User: The target is a putative acetyltransferase from Rhodobacterales.

Target sequence: MTPPIEPGAIRPATARDAAPCAAMVNAFIDAAPWHPRVHTAEDVARHYRDTVWTQRQVWVAGDPPHGFVAIDADGCITALYADPPRAGTGTRLITHAKARHTRLRLWTHQPNTAAQAFYAAQGFTELRRTDGDNEESVPDVLLEWTR

Starting nanobody, numbered sequentially: QVQLVESGGGLVQAGGSLRLSCAASGRTSSIFAMGWFRQAPGKEREIVGAIIWSSGRTYYADSVRGRVTISRDYAQNTVYLQMNSLKPEDTAVYYCAAKGLDITGGRSWRDTMDYWGQGTQVTVSS

Backbone model:
């Protein structure tokens, strides 16, 4: 029997978190009908194993993680995932990021209406949209939060 | 950390063809996609097309669809842009660009490129 994960326990990620974080990303891609599989699941795992920890600040919820946020040096959230979604983990992760930044930005896909609603509730506002000039060929939107 | 060098630009008559090359060197293991952009005088830099390095999946801008082909040479870390049926409006400086992996959060091709070449001039005479 797996012990319960303590809700809201946010910690810095370490290398051991790479595989479960990549698994959350791959599960999201496979479940979202509007999101094409552009990079293989193995490429995603390699990116998290080899690159994310040197180029991103990563915070995880739980051990093993059931949520994480990755932020680059410019304050751009490059990933935010929670499983299950809408159970408060995403809010705790974004609150953690807000405590450490004066401005946060992110791109999300326009068909991802759940993510857009979540970020609007977190005080993010839209800066601009594109028609899918990206590797997924899916329209996206740039969102910003400022303290 | 990654250097990109374009070649193959030049002057070509309308209706002609031209093949551009872009060789990548340095930390090429960090490249997950490569692309071609162009910038005409007085205009913003725009995507021409891109290729996902591992799968070979390609993207082409509508303005060039059907007239260009992007391909790659895995062993030489080189991407090519074959342009056919060239028009005077294709005159521009053409830039090679490369990026790491961006899985979610959808960013434009231009905004996600981590490395840029210095560009090669293509001039299409009427």
């Amino acid at each position: 029997m797996t012990p319960p994960i303590e809700p809201g326990a946010i910690r810095p990620a370490t290398a051991r978190d790479a595989a479960p974080c990549a698994a959350m990303v791959n599960a999201f891609i496979d479940a979202a009908p509007w999101h094409p599989r552009v990079h293989t699941a193995e490429d995603v795992a390699r990116h998290y194993r080899d690159t994310v920890w040197t180029q991103r600040q990563v915070w995880v919820a739980g051990d093993p993680p059931h949520g994480f946020v990755a932020i680059d040096a410019d304050g751009c959230i490059t990933a935010l995932y929670a499983d299950p979604p809408r159970a408060g983990t995403g809010t705790r992760l974004i609150t953690h990021a807000k405590a450490r930044h004066t401005r946060l930005r992110l791109w999300t896909h326009q068909p991802n209406t759940a993510a857009q609603a979540f970020y609007a509730a977190q005080g993010f506002t839209e800066l601009r949209r594109t028609d899918g000039d990206n590797e997924e060929s899916v329209p996206d939107v740039l969102l910003e939060w400022t303290r | 950390q990654v250097q990109l060098v374009e070649s193959g630009g030049g002057l070509v008559q309308a209706g002609g063809s031209l093949r551009l090359s872009c060789a990548a060197s340095g930390r090429t293991s960090s490249i997950f996609a490569m692309g071609w952009f162009r910038q005409a005088p007085g205009k913003e830099r725009e995507i021409v097309g891109a290729i996902i390095w591992s799968s070979g999946r390609t993207y082409y801008a509508d303005s060039v669809r059907g007239r260009v082909t992007i391909s790659r040479d895995y062993a030489q870390n080189t991407v090519y842009l074959q342009m056919n049926s060239l028009k005077p409006e294709d005159t521009a400086v053409y830039y090679c660009a490369a990026k790491g992996l961006d899985i979610t959060g959808g960013r434009s091709w231009r905004d996600t490129m981590d490395y840029w070449g210095q560009g090669t001039q293509v001039t299409v005479s009427s």

Advisor: All structures and binding changes here are computed predictions, not measurements.

User: The first step makes Ile52→Gly and Ile103→Gly in the nanobody. In CDR2, Ile52 rests on target Val38 and His39. In CDR3, Ile103 contacts target Val25, Ile29, Val44 and Tyr48, and its backbone hydrogen-bonds to His35. Verdict on the pair?

Advisor: Predicted to be detrimental, so the starting design stays as the reference, the best so far. No reliable pose emerges. Removing both side chains probably costs too much hydrophobic contact.

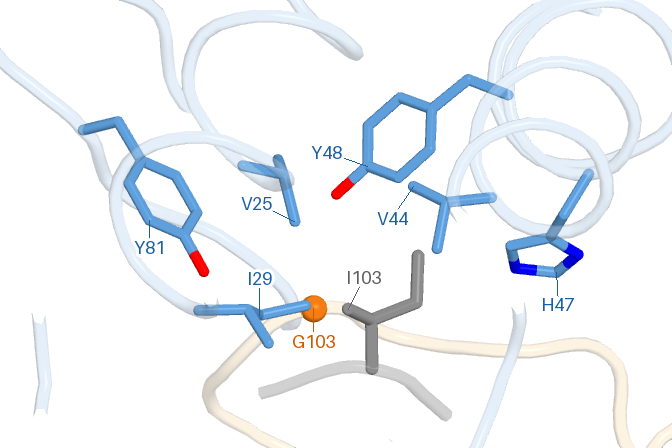
Ile103→Gly near target Val25, Ile29, Val44 and Tyr48, with the old side chain gray, the new residue orange and target residues blue. Each close-up shows one of several predicted models, with close polar atoms joined by dashes; only those that persist from model to model count as bonds in the text.

User: Arg107, in CDR3, forms a salt bridge with target Asp72 and lies against target Trp107. Should Arg107→Thr be considered a gain-of-binding variant?

Advisor: No, it is predicted to lose binding, and its placement is uncertain. Threonine cannot make that salt bridge and apparently offers nothing in exchange.

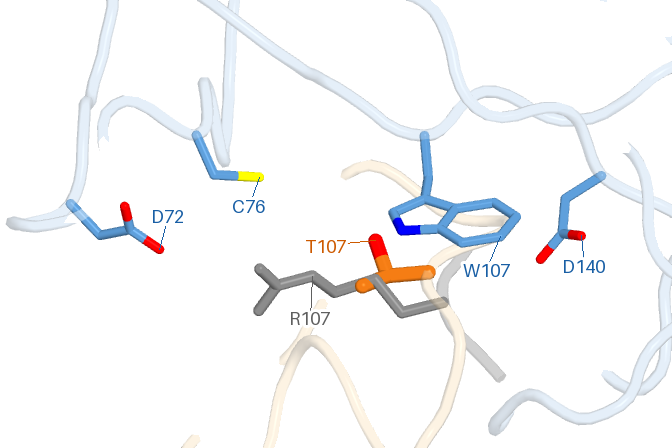
Arg107→Thr near target Asp72 and Trp107.

User: Now Arg107→Gly comes with Asp114→Lys, at a CDR3 position without stable target contact. Can these be regarded as beneficial for engaging the target?

Advisor: Yes, the predicted benefit is large, and this becomes the reference. Gly107 hydrogen-bonds through its backbone to target Asp140, while Lys114 makes no lasting contact. Glycine may allow a loop shape that threonine cannot, or the charge reversal may help indirectly; neither edit is isolated.

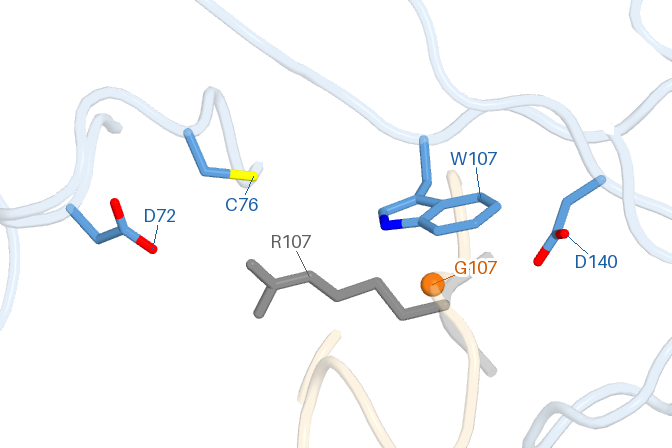
Arg107→Gly near target Asp72, Trp107 and Asp140.

User: In CDR3, Gly105 grazes target Trp107, Thr108 and His109. The nanobody's Trp109 lies along target Asp133, Asn134 and Glu135, hydrogen-bonding to that loop's backbone. Verdict on Gly105→Gln with Trp109→His?

Advisor: Strongly detrimental in the prediction, with no dependable pose. Histidine may cover the target loop poorly, or glutamine may crowd its surroundings.

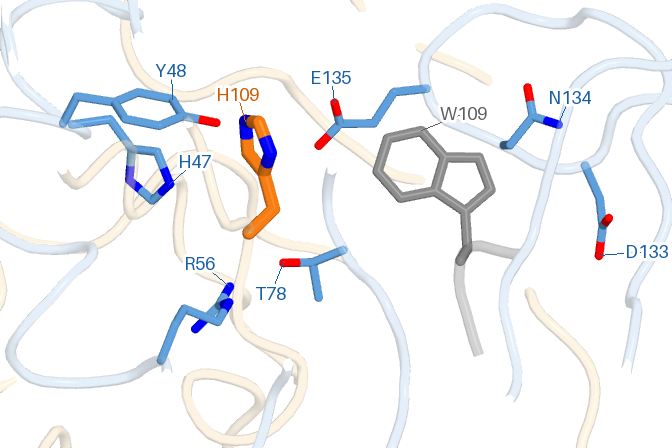
Trp109→His near target Asp133, Asn134 and Glu135, with the variant laid onto the earlier pose.

User: Leu101, in CDR3, contacts target His39, Val44 and His47, with a backbone hydrogen bond to His47. Does Leu101→Gly with Gly105→Ile gain binding?

Advisor: No, a large loss is predicted. Gly101 only skims the target, Ile105 meets target His35, and the nanobody's Ile103 trades target Val25 and Ile29 for His39 and His47. Removing bulk at one position and adding it at another seems to reseat the loop unfavorably.

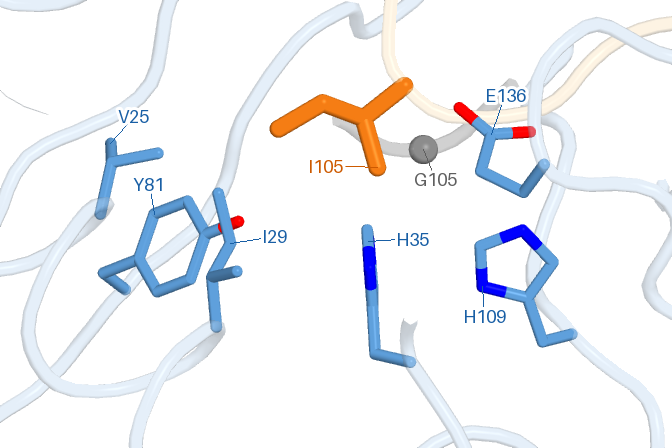
Gly105→Ile near target Val25, Ile29 and His35, with the old binder laid onto the new pose.

User: In CDR3, Thr104 now only brushes target Thr78, Tyr81 and His109, and Gly106 brushes target Trp107, His109, Glu136 and Asp140. Are Thr104→Gly and Gly106→Thr beneficial together?

Advisor: Yes, predicted binding improves, and both enter the reference. The backbones of Gly104 and Gly105 hydrogen-bond to target Glu136. Thr106 leans on that glutamate and bonds through its backbone to target Asp140. Moving the glycine plausibly helps the loop present its backbone to these acids.

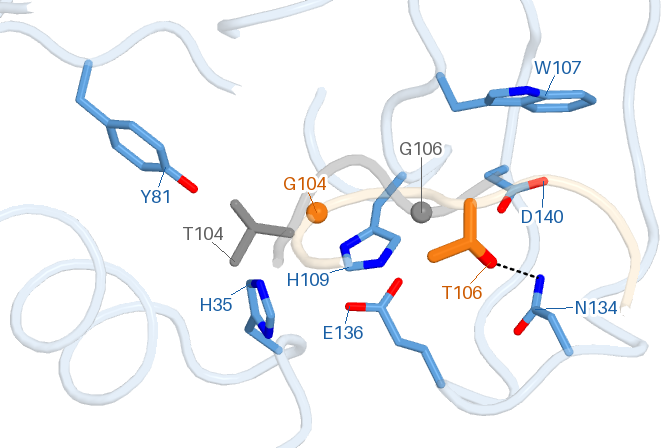
Thr104→Gly and Gly106→Thr near target Tyr81, His109, Glu136 and Asp140.

User: Asp102, in CDR3, sits close to the like-charged target Glu135. Verdict on Asp102→Ala?

Advisor: Neutral in the prediction, so Asp102 stays. Ala102 hardly reaches target Glu135 and Glu136. Any relief from repulsion may be offset elsewhere, since Gly107 loses a backbone hydrogen bond to target Asn134.

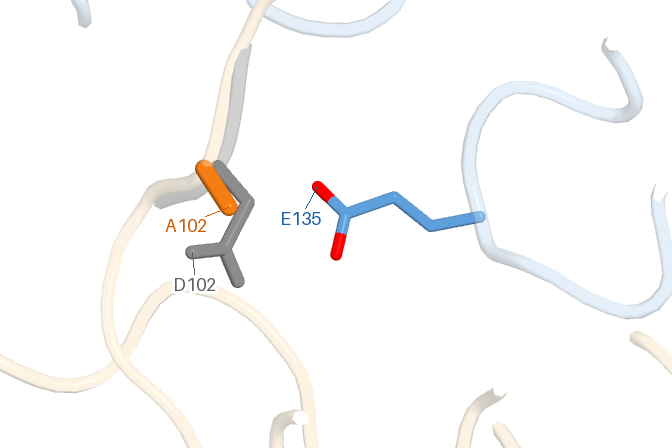
Asp102→Ala beside target Glu135.

User: Tyr59, in CDR2, hydrogen-bonds to the backbone of target Glu135, and Gly105's backbone bonds to target His109 and Glu136. Should Tyr59→His with Gly105→Ser count as a gain?

Advisor: No, modelled binding falls. Ser105 adds contacts, including a hydrogen bond to target Asp140, but His59 merely grazes target Asp133, and Gly104 and Thr106 let go of target Glu136. The local gains apparently fail to repay those losses.

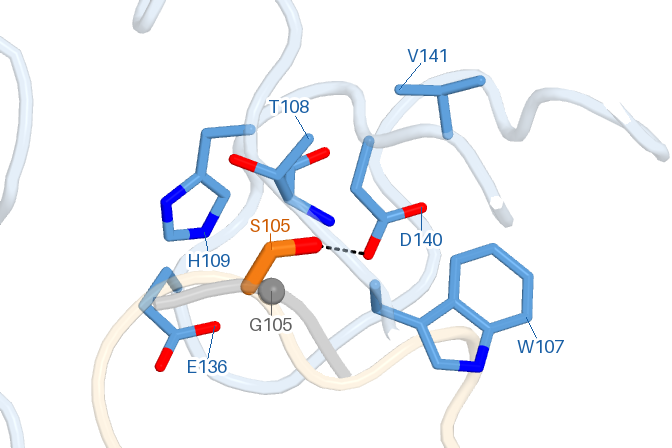
Gly105→Ser near target Trp107, His109, Glu136 and Asp140.

User: Gly107's backbone hydrogen-bonds to target Asn134 and Asp140. Can Gly107→Arg, restoring the original residue, be regarded as beneficial?

Advisor: Yes, it is predicted to be beneficial and becomes the reference. The salt bridge to target Asp72 returns and the pose shifts. In CDR2, Arg57 gains hydrogen bonds to the backbone of target Glu135 and Glu136, while CDR1's Phe32 leaves target Asp43 and Arg46. Arginine evidently suits the remodelled loop, so the earlier gain may have owed more to Lys114, or depended on the old neighbors.

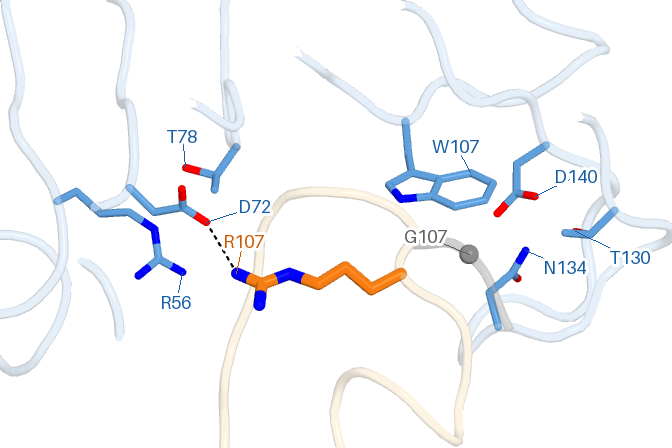
Gly107→Arg near target Asp72, Trp107 and Asp140.

User: Gly104 now has only slight contact with target Thr78. Verdict on Gly104→Glu?

Advisor: Strongly detrimental, as modelled. Glu104 presses against target Thr78, Ala79 and Tyr81, while Ile103 and Trp109 lose backbone hydrogen bonds to target His47 and Asp133. A side chain here probably displaces the loop, and this one brings a charge with no evident partner.

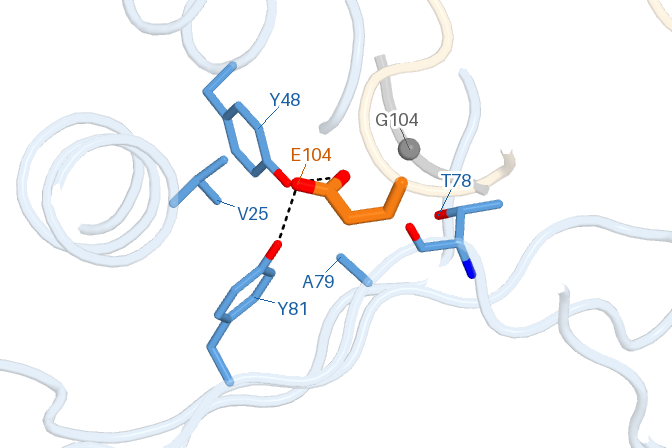
Gly104→Glu near target Thr78, Ala79 and Tyr81.

User: Thr106 lightly touches target Trp107, His109, Asn134, Glu136 and Asp140. Is Thr106→Asp a gain-of-binding variant?

Advisor: No, predicted binding drops sharply. Asp106 retains only a glancing contact with target Trp107. Repulsion from target Glu136 and Asp140 is a likely cause.

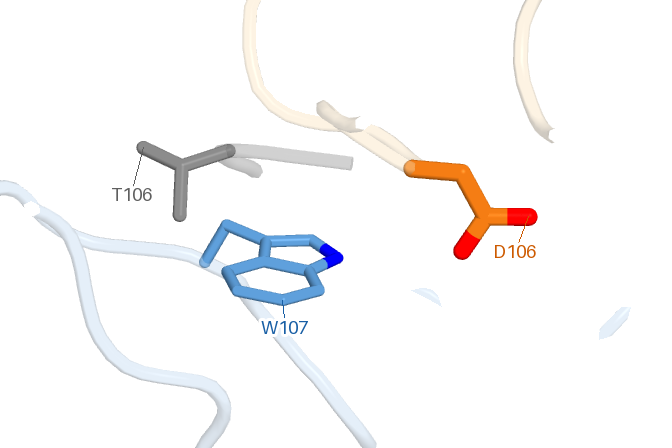
Thr106→Asp beside target Trp107, with the old binder laid onto the new pose.

User: Arg57 rests on target Val38 and bonds to the backbone of Glu135 and Glu136. Ile103 contacts target His39, Val44 and His47, with a backbone bond to His47. Can Arg57→Lys with Ile103→Leu help engagement?

Advisor: No, the pair is predicted to be very detrimental. The pose moves, Lys57 finds no stable partner, and Leu103 keeps only target Val44. Preserving charge and hydrophobicity seems insufficient: lysine lacks arginine's spread of hydrogen-bond donors, and leucine branches differently from isoleucine.

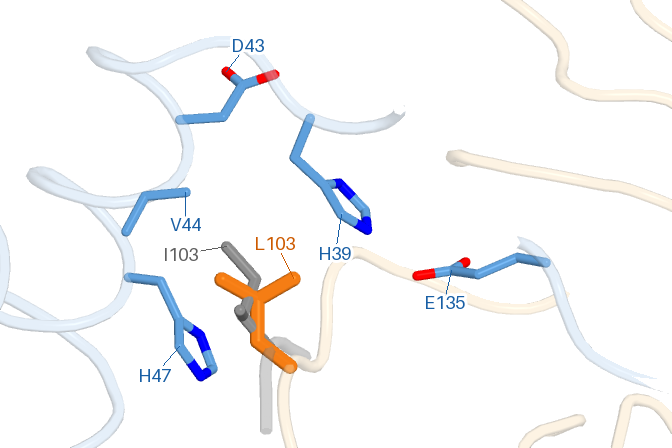
Ile103→Leu near target His39, Val44 and His47.

User: Phe32 lies against target Val38, His39 and Glu135. Verdict on Phe32→Leu with Arg57→Trp?

Advisor: Detrimental in the prediction. Leu32 contacts target His39 and Asp43, and Trp57 keeps target Val38 without arginine's hydrogen bonds. The pose shifts and Arg107 loses its salt bridge to target Asp72. Those missing polar links may explain the decline.

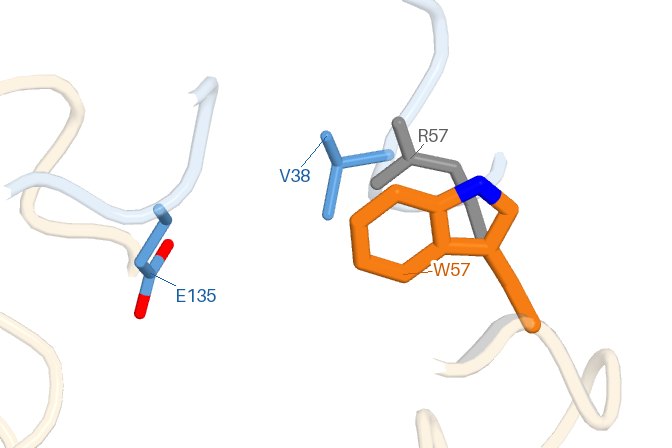
Arg57→Trp near target Val38 and Glu135, with the old binder laid onto the new pose.

User: Tyr59 now covers target Gly132 and Asp133. Should Tyr59→Asp, together with Ile103→Leu, be considered a gain?

Advisor: No, a large loss is expected. In a shifted pose, Asp59 just grazes target Ser137, Leu103 again holds only target Val44, and Asp102 loses a salt bridge with target Arg56. Aspartate likely suits the acidic target loop poorly, though leucine could share responsibility.

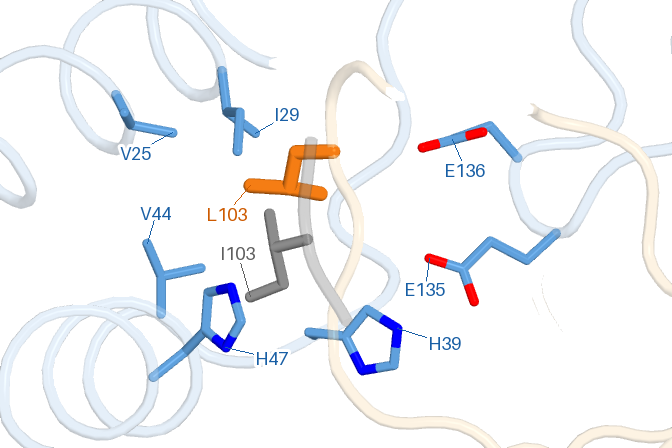
Ile103→Leu near target His39, Val44 and His47.

User: Leu101 sits against target Asp43 and His47, and Gly104 skims target Thr78. Are Leu101→Ile and Gly104→Leu beneficial?

Advisor: No, they are modelled as detrimental. Ile101 contacts target His39 and His47, and Leu104 nestles among target His47, Tyr48, Val52, Arg56 and Thr78. The added packing looks helpful, so the contacts do not explain this loss.

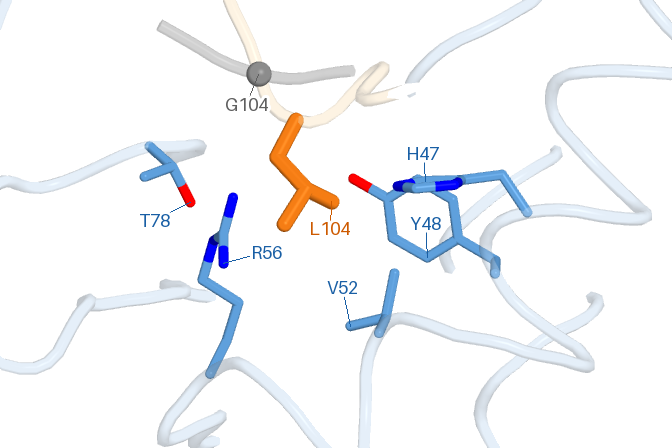
Gly104→Leu among target His47, Tyr48, Val52, Arg56 and Thr78.

User: Verdict on Gly104→Leu with Thr106→Gly, where both current residues touch the target only lightly?

Advisor: Strongly detrimental, by prediction. The pose changes, Leu104 has no consistent contact, and Gly106 only brushes target Trp107. Ile103 loses target His39, Val44 and its bond to His47. Positions 104 and 106 may matter mainly by shaping the loop for their neighbors.

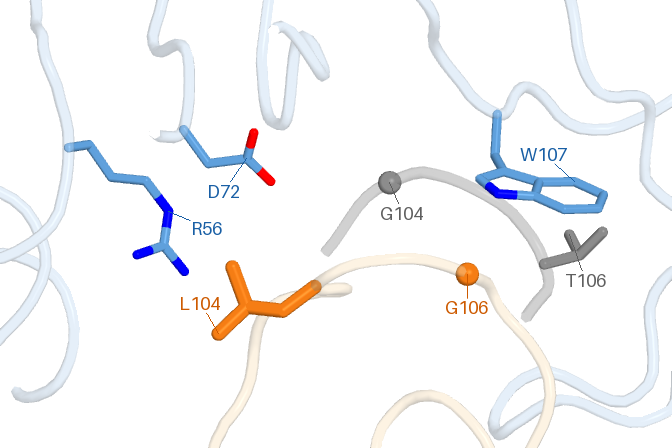
Gly104→Leu and Thr106→Gly with target Arg56, Asp72 and Trp107, the old binder laid onto the new pose.

User: Ile103 holds target His39, Val44 and His47, while CDR3's Ser108 grazes target Asp133. Does Ile103→Arg with Ser108→Arg gain binding?

Advisor: No, it loses predicted binding. Arg103 forms a salt bridge with target Glu136 and Arg108 rests on target Asp133, but the pose shifts and Arg107 parts from target Asp72. The new charge pairing probably cannot replace that bridge and isoleucine's packing.

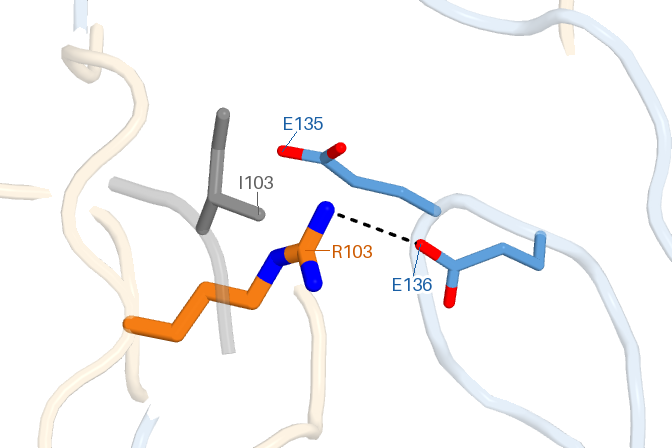
Ile103→Arg near target Glu135 and Glu136, with the old binder laid onto the new pose.

User: Leu101 and Ile103 both lean on the target helix carrying Asp43, Val44 and His47. Can Leu101→Thr with Ile103→Thr be regarded as beneficial?

Advisor: No, the predicted harm is large, and no trustworthy pose results. Smaller, more polar threonines presumably cover that helix too poorly.

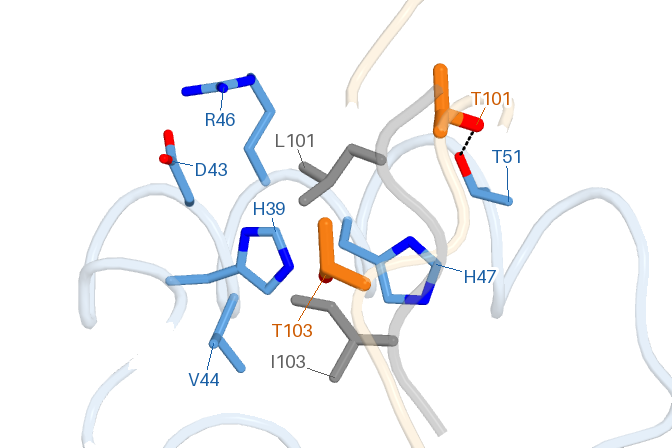
Leu101→Thr and Ile103→Thr near target His39, Asp43, Val44 and His47.

User: Which design comes out best?

Advisor: The reference set by Gly107→Arg, which differs from the start by Thr104→Gly, Gly106→Thr and Asp114→Lys. Its predicted binding is far better than the start's, with moderate confidence in the interface.

Its sequence: QVQLVESGGGLVQAGGSLRLSCAASGRTSSIFAMGWFRQAPGKEREIVGAIIWSSGRTYYADSVRGRVTISRDYAQNTVYLQMNSLKPEDTAVYYCAAKGLDIGGTRSWRDTMKYWGQGTQVTVSS

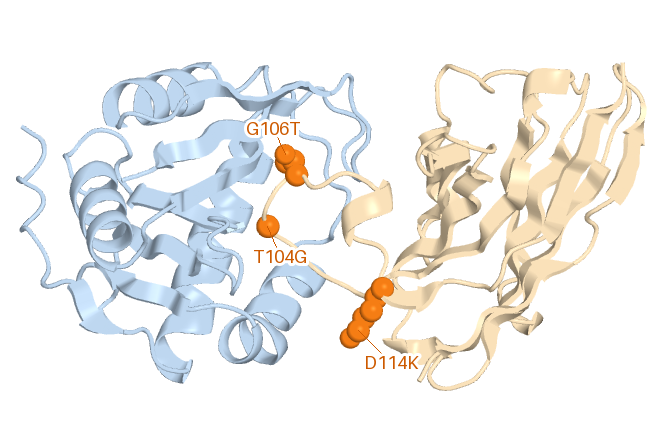
The whole final complex, with the target pale blue, the binder pale orange and side chains that differ from the start as orange spheres.

User: What does this target want from a binder?

Advisor: The predictions favor hydrophobic Leu101 and Ile103 against the target surface around His39, Val44 and His47, with Phe32 and Ile52 on target Val38. Along the target's acidic loop, Asp133 to Glu136, they favor aromatic Tyr59 and Trp109, hydrogen bonding from Arg57, and a Lys99 salt bridge to Glu135. Support for these comes from contacts and paired edits, so individual contributions are uncertain.

Single edits give firmer support to Arg107 opposite target Asp72, glycine at 104 and uncharged threonine at 106. Gly105, whose backbone bonds to target Thr78, also looks worth keeping, as does Lys114, though its role is unexplained.

The predictions argue against acids at 104 or 106, added bulk at 104 or 105, and small or polar replacements at 101 and 103. New contacts are best avoided when they come at the cost of the loop's existing fit.